Engineer: The target is the KH domain of human Ankyrin repeat and KH domain-containing protein 1: RRSKKLSVPASVVSRIMGRGGCNITAIQDVTGAHIDVDKQKDKNGERMITIRGGTESTRYAVQLI
The starting binder is an antibody Fv: VH: EVQLVESGGGLIQPGGSLRLSCSASEFDFSKSDFTWVRQAPGKGLEWVSIIIGSDITDYADSVKGRFSISRDDSRNTLYLQMNSLRAEDTAVYYCARVEFTSRGGKQSARFDIWGQGTMVTVSS VL: QSALTQPPSASGSPGQSVTISCTGTRSDGVRYTRVSWYQQHPGKAPKLIISEDSKRPSGVPARFSGSKSGNRASLTVSGLQTEDEADYYCSSRPVFGLAIVFGTGTKVTVL

This is the structural model for those sequences.
Amino acid sequence: RRSKKLSVPASVVSRIMGRGGCNITAIQDVTGAHIDVDKQKDKNGERMITIRGGTESTRYAVQLI
Amino acid sequence: EVQLVESGGGLIQPGGSLRLSCSASEFDFSKSDFTWVRQAPGKGLEWVSIIIGSDITDYADSVKGRFSISRDDSRNTLYLQMNSLRAEDTAVYYCARVEFTSRGGKQSARFDIWGQGTMVTVSS
Amino acid sequence: QSALTQPPSASGSPGQSVTISCTGTRSDGVRYTRVSWYQQHPGKAPKLIISEDSKRPSGVPARFSGSKSGNRASLTVSGLQTEDEADYYCSSRPVFGLAIVFGTGTKVTVL
Repeated sequence: RRSKKLSVPASVVSRIMGRGGCNITAIQDVTGAHIDVDKQKDKNGERMITIRGGTESTRYAVQLI
Repeated sequence: EVQLVESGGGLIQPGGSLRLSCSASEFDFSKSDFTWVRQAPGKGLEWVSIIIGSDITDYADSVKGRFSISRDDSRNTLYLQMNSLRAEDTAVYYCARVEFTSRGGKQSARFDIWGQGTMVTVSS
Repeated sequence: QSALTQPPSASGSPGQSVTISCTGTRSDGVRYTRVSWYQQHPGKAPKLIISEDSKRPSGVPARFSGSKSGNRASLTVSGLQTEDEADYYCSSRPVFGLAIVFGTGTKVTVL
């Protein structure tokens, strides 16, 4: 099992999430990966996205984001 | 009963454009993913395009750059904008709801609701 | 240009069994997801009959069964009835892609 972490600018999080999180949900359904988006900004104004799953599932999930 | 109903087909000259619509009823459109599938007369099924989530899309190579899939959740409607139409685009166009599953670490996709289809004829 | 090859036709008498294969044709090592199967009567939309290689949706008769071994999926229609005369398509996608693929299609004739 792998865990991948991405930091993204808070300003783009809503586009990545989609309305009601629909993009994250769809990516999880398609890839089998689990995706968690931190609600809090870090010290640089970015939000952490954590992707867990098999090596290939997590790579594909990153690609769809 | 859950339904998908396509509309917008017709006769068009090569180089023309059409927009197909697919109206949904009696299920939550906003939580669903969708695909377009076409079938030329006497031929098999050919995948055209897919939309997952609000804006994650992909297209068959034969239509890339000419067709555009979109959705309007407030109207429960899926669209296929078809530009630069060719005779080879002549087909019945179906919309379908896509469901993905990930059981036992294995992924799958299925199309559990289909519309009746709308005919597009591209002819001089 | 389909990556999933099916026999063009298959036939059987009422009460017999017919098995349809669905085989990947790409040699580049591309893995496919679990297969779904669709029945299409003339002039009608396709109807889902098998998902996840072998699962029957509610309302699909038990005489329809599916299996997969390696890169070969199979649909079996046992106890063949006249209404089973239709075209049958398998479908899958590359595990790391959204591009859906349908099989080449099989016309089943009931004799």
Where does it sit?

Analyst: On a mostly helical surface spanning Arg15 to Gly32 and Glu56 to Leu64. Target residues have no prefix, H: and L: mark the binder's heavy and light chains, and numbering is sequential along each chain. All structures and binding effects here are computed, not measured.

Engineer: Does H:Ser54 to Asn strengthen or weaken the complex?

Analyst: Neither, by prediction. This CDR-H2 serine hydrogen-bonds to Asn23 through both backbone and side chain. Asparagine keeps the backbone bond, bonds to the Arg19 backbone and rests against Cys22, while L:Phe96 picks up Ser57. The trade looks even, so serine stays.

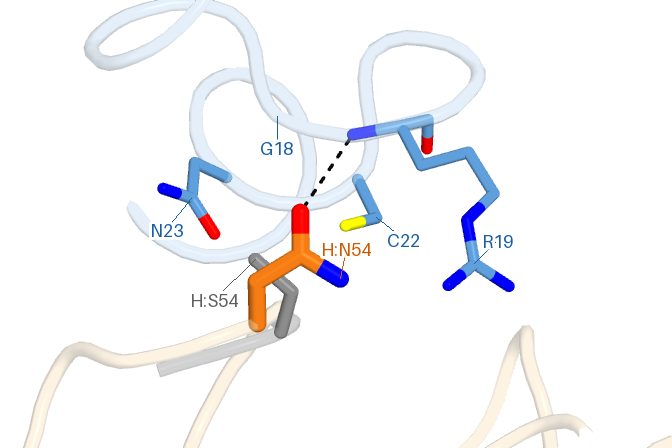
H:Ser54 to Asn near Arg19, Cys22 and Asn23, with the old side chain gray, the new one orange and target residues blue. Each close-up shows one of several predicted models, with close polar atoms joined by dashes; the text goes by what most predictions agree on, which may be fewer bonds.

Engineer: Rate H:Ile56 to Met as positive, negative, or null for affinity.

Analyst: Strongly negative, the prediction says. Isoleucine in CDR-H2 lies against Asn23 and Ile27, and the mutant cannot be placed reliably. A branched side chain may fit this helix face better than a long, flexible one.

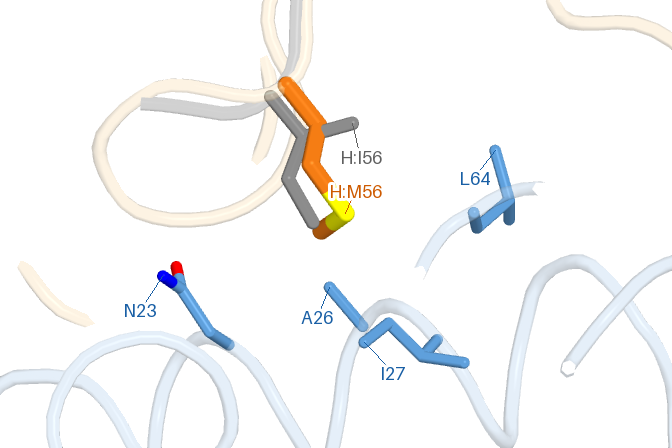
H:Ile56 to Met near Asn23, Ala26 and Ile27.

Engineer: After H:Gly53 to Leu, H:Asp55 to Ala, L:Arg31 to Lys and L:Arg93 to Ile, how well does it bind?

Analyst: Far less well, as modelled, with no dependable pose. Alanine and isoleucine cannot reproduce the side-chain hydrogen bonds from H:Asp55 to Asn23 and from L:Arg93 to the Val30 backbone. Leucine may also crowd the helix, but no single change can be blamed.

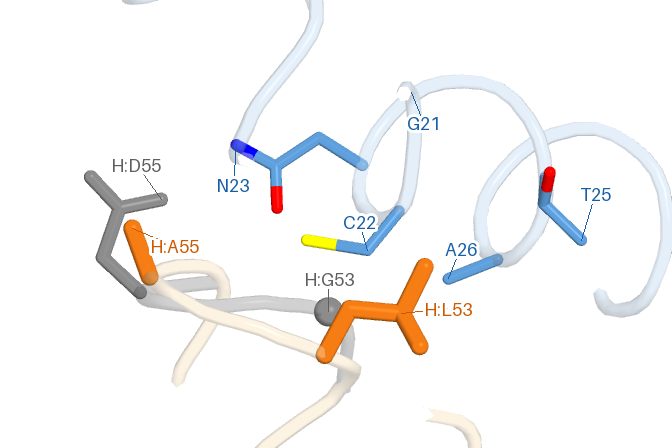
H:Gly53 to Leu and H:Asp55 to Ala, overlaid on the earlier pose near Cys22, Asn23 and Ala26.

Engineer: Does binding get worse or better with L:Arg31 to Thr?

Analyst: Neither is expected. CDR-L1 loses its salt bridge to Glu56, and threonine finds no lasting contact, while H:Ile52 gains Val30. The bridge appears dispensable, though the running best keeps arginine.

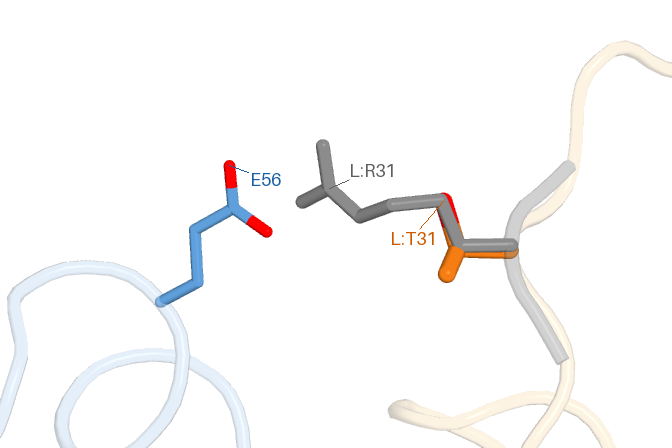
L:Arg31 to Thr near Glu56.

Engineer: Evaluate L:Val95 to Tyr against the running best.

Analyst: It is predicted to match it, and is not kept. Valine in CDR-L3 only grazes Tyr60, and tyrosine holds no steady contact. L:Phe96 gains Ser57, while the L:Arg31 salt bridge and the bond from L:Gly97 to Tyr60 disappear.

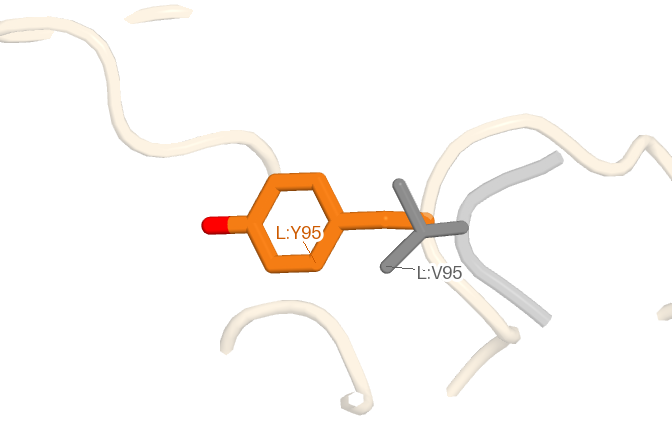
L:Val95 to Tyr, with no target residue close enough to draw.

Engineer: Do H:Gly53 to Phe, H:Phe100 to Lys, H:Gln107 to Ile and L:Phe96 to Val strengthen or weaken the complex?

Analyst: They are predicted to weaken it, leaving the pose uncertain. They remove one ring from Asp29 and Val30, another from Glu56 and Tyr60, and the glutamine that bonds to the Thr31 backbone. Any of these losses, or bulk at H:53, could matter.

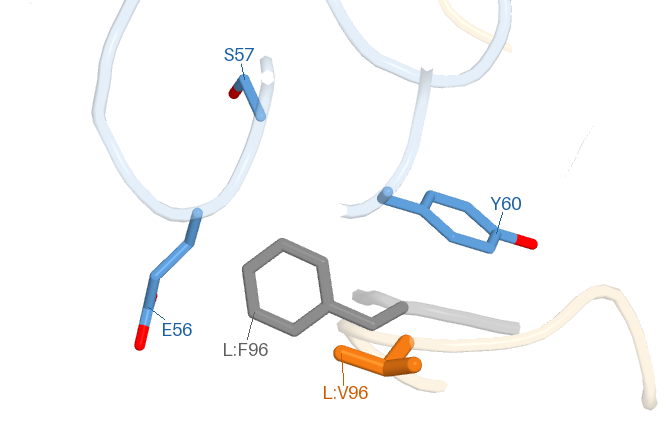
L:Phe96 to Val, overlaid on the earlier pose near Glu56, Ser57 and Tyr60.

Engineer: Rate L:Gly97 to Asp for affinity.

Analyst: Negative, by computation. The glycine backbone hydrogen-bonds to Tyr60, and the mutant has no trustworthy placement. Aspartate may strain the loop or bring an unwelcome charge to the helix carrying Glu56.

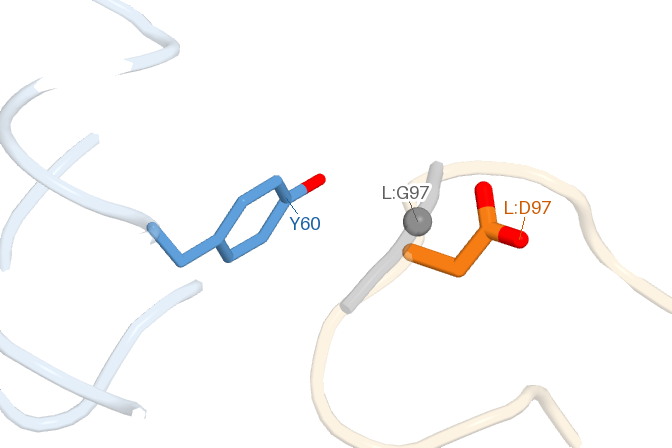
L:Gly97 to Asp near Tyr60.

Engineer: After H:Ile52 to Leu, H:Arg103 to Thr, L:Gly97 to Ser and L:Ala99 to Pro, how well does it bind?

Analyst: Less well, in the prediction, and its pose is unresolved. H:Ile52 touches Ala26 and L:Gly97 bonds to Tyr60, while the other two lack stable contacts. Proline could distort CDR-L3, but this mutant cannot separate the causes.

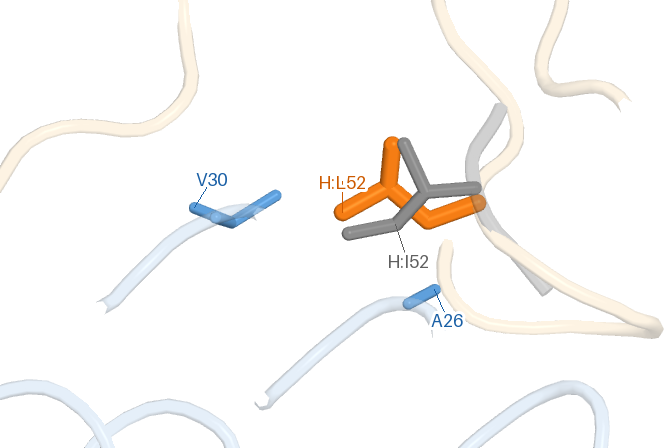
H:Ile52 to Leu near Ala26 and Val30.

Engineer: Is binding worse or better with H:Gly53 to Tyr, H:Asp55 to Thr, H:Ile56 to Gln and L:Arg93 to Met?

Analyst: Much worse is the prediction, with no clear pose. A large ring enters close to Cys22, Asn23 and Ala26, Ile27 loses a hydrophobic partner, and methionine cannot replace arginine's bond to Val30. Each is a plausible contributor.

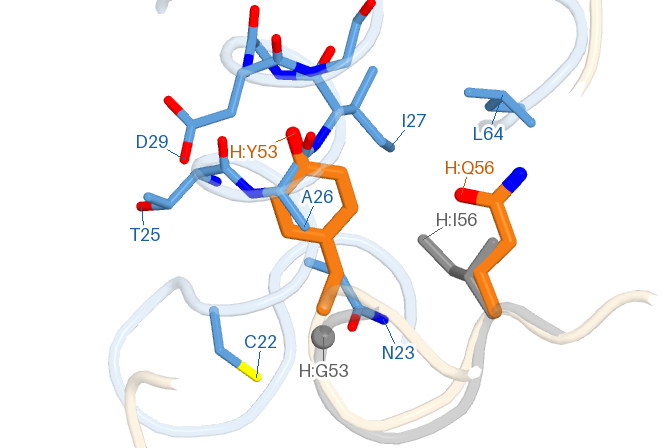
H:Gly53 to Tyr and H:Ile56 to Gln, overlaid on the earlier pose near Asn23, Ala26 and Ile27.

Engineer: Evaluate H:Gly53 to Leu, H:Ser102 to Arg, L:Arg93 to Gly and L:Leu98 to Asp against the running best.

Analyst: It is expected to fall far short, and cannot be positioned with confidence. Val30 stands to lose both its bond from L:Arg93 and its hydrophobic contact with L:Leu98, which becomes charged. Crowding at H:53 is again possible.

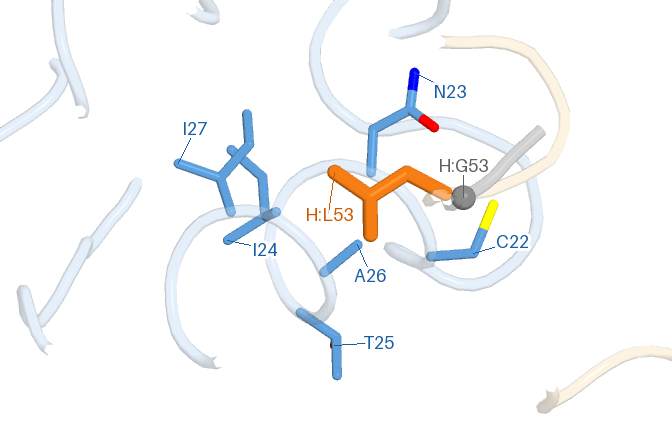
H:Gly53 to Leu, overlaid on the earlier pose near Cys22, Asn23 and Ala26.

Engineer: Does H:Asp55 to Thr alone strengthen or weaken the complex?

Analyst: Neither, as computed. Threonine preserves the hydrogen bond to Asn23, and H:Asp73 gains a salt bridge with Arg19. Hydrogen bonding seems to matter more than charge at H:55. Aspartate stays.

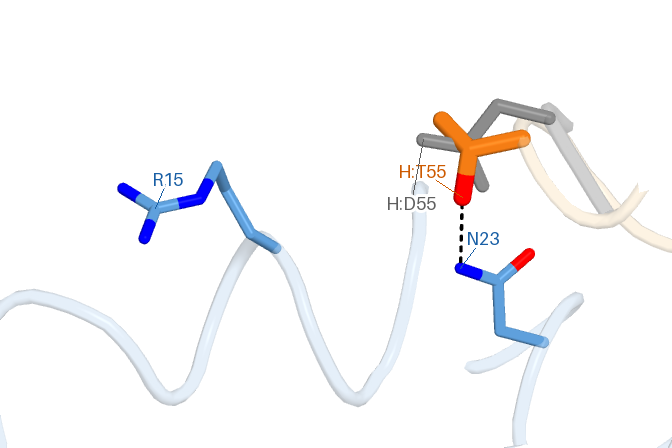
H:Asp55 to Thr near Arg15 and Asn23.

Engineer: Rate H:Phe100 to His for affinity.

Analyst: Positive, by prediction, and this mutant becomes the running best. Both CDR-H3 rings lie against Asp29 and Val30, so the contacts do not explain the gain. A smaller, polar ring may simply suit the acidic Asp29 better.

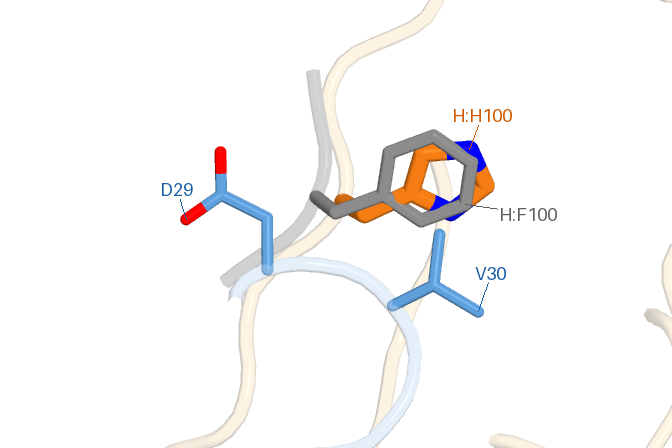
H:Phe100 to His near Asp29 and Val30.

Engineer: After L:Phe96 to Trp, how well does it bind?

Analyst: About as well as before, as modelled. Tryptophan keeps phenylalanine's contacts with Glu56, Ser57 and Tyr60 and also reaches Thr31. The larger ring apparently fits without helping, so phenylalanine remains.

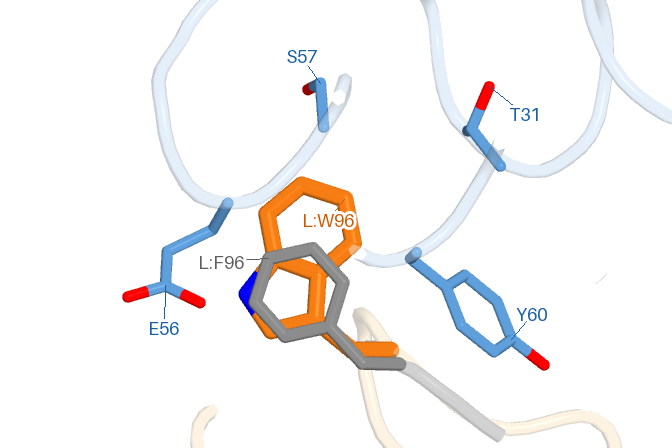
L:Phe96 to Trp near Thr31, Glu56, Ser57 and Tyr60.

Engineer: Does binding get worse or better with H:Asp33 to Asn?

Analyst: Better, the prediction says, and the change joins the running best. Either CDR-H1 residue merely brushes Ala26, so contacts offer no explanation. Removing a negative charge might ease the approach to the helix bearing Asp29.

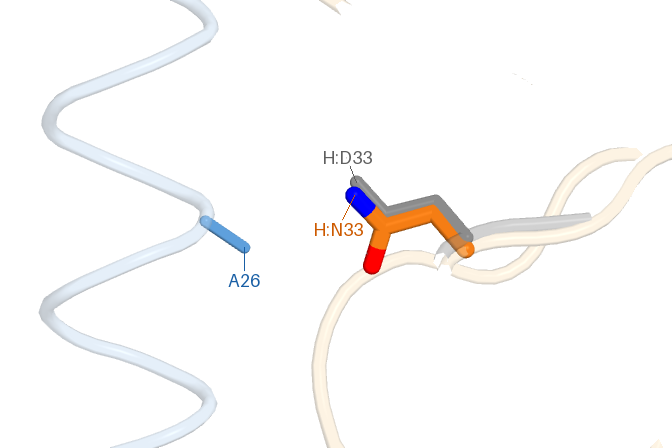
H:Asp33 to Asn near Ala26.

Engineer: Evaluate H:Ile52 to Leu, H:Ser54 to Thr, H:Ser102 to Ala and L:Gly97 to Ser against the running best.

Analyst: The mutant is predicted to outperform it, and all four carry forward. H:Leu52 still meets Ala26, H:Thr54 keeps both bonds to Asn23, and L:Ser97 keeps the backbone bond to Tyr60. H:Ala102 skims Gln28 as well as Asp29 and Gly32. The fit may be subtly better, but credit belongs to the group. The same H:52 and L:97 changes appear in the weaker proline mutant, so their context seems to matter.

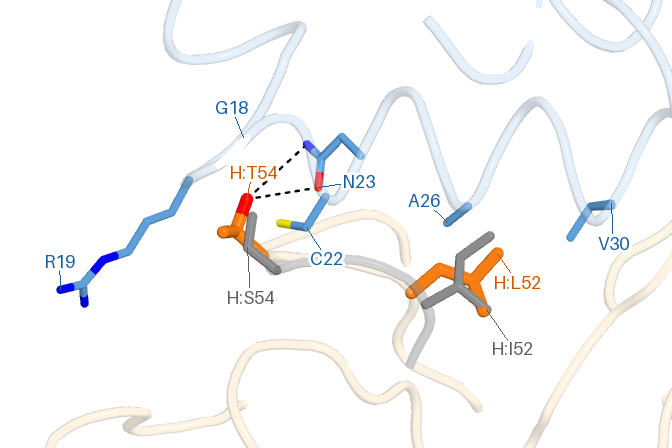
H:Ser54 to Thr and H:Ile52 to Leu near Asn23, Ala26 and Val30.

Engineer: Do H:Asp55 to Asn, H:Thr101 to Trp, H:Ala102 to Thr and L:Val95 to Trp strengthen or weaken the complex?

Analyst: They weaken it, by prediction, and are dropped. H:Asn55 still bonds to Asn23, and L:Trp95 makes no lasting contact. H:Trp101 reaches Val30, but H:His100 loses Asp29 and Val30, and H:Gln107 loses its bond to Thr31. The added bulk may displace CDR-H3.

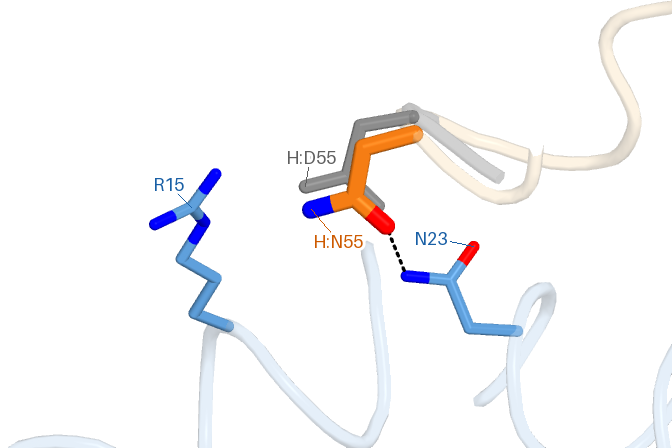
H:Asp55 to Asn near Arg15 and Asn23.

Engineer: Which design is best overall?

Analyst: The one carrying H:Asn33, H:Leu52, H:Thr54, H:His100, H:Ala102 and L:Ser97: VH: EVQLVESGGGLIQPGGSLRLSCSASEFDFSKSNFTWVRQAPGKGLEWVSIILGTDITDYADSVKGRFSISRDDSRNTLYLQMNSLRAEDTAVYYCARVEHTARGGKQSARFDIWGQGTMVTVSS VL: QSALTQPPSASGSPGQSVTISCTGTRSDGVRYTRVSWYQQHPGKAPKLIISEDSKRPSGVPARFSGSKSGNRASLTVSGLQTEDEADYYCSSRPVFSLAIVFGTGTKVTVL
It is predicted to be far better than the start, with moderate confidence in its interface.

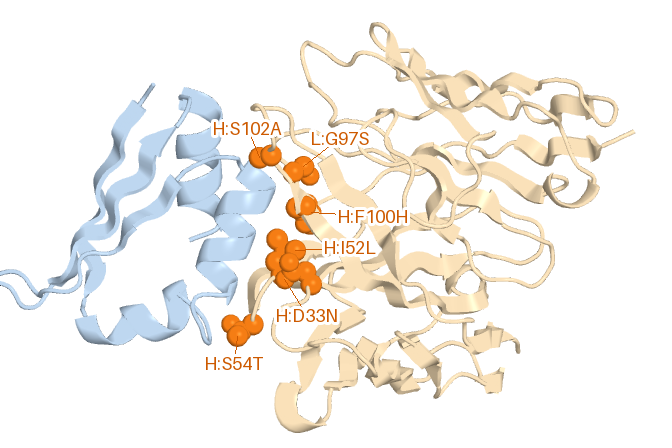
The final complex, with the target pale blue, the binder pale orange and changed side chains as orange spheres.

Engineer: What does this target want from a binder?

Analyst: The predictions favor small hydrogen-bonding side chains at H:54 and H:55 for Asn23, flanked by branched hydrophobic ones at H:52 and H:56 for Ala26 and Ile27. They prefer histidine at H:100 over Asp29 and Val30, and neutral asparagine at H:33, the two gains traceable to single changes. L:Arg93 and H:Gln107 supply hydrogen bonds to the backbone of Val30 and Thr31. Around Tyr60, the favored arrangement is an aromatic ring at L:96, a small uncharged residue at L:97, and leucine at L:98 spanning Val30 and Leu64.

They argue against methionine at H:56 and aspartate at L:97. Bulk at H:53 or H:101 and loss of L:Arg93 also look unfavorable, although that evidence comes only from mutants with several changes.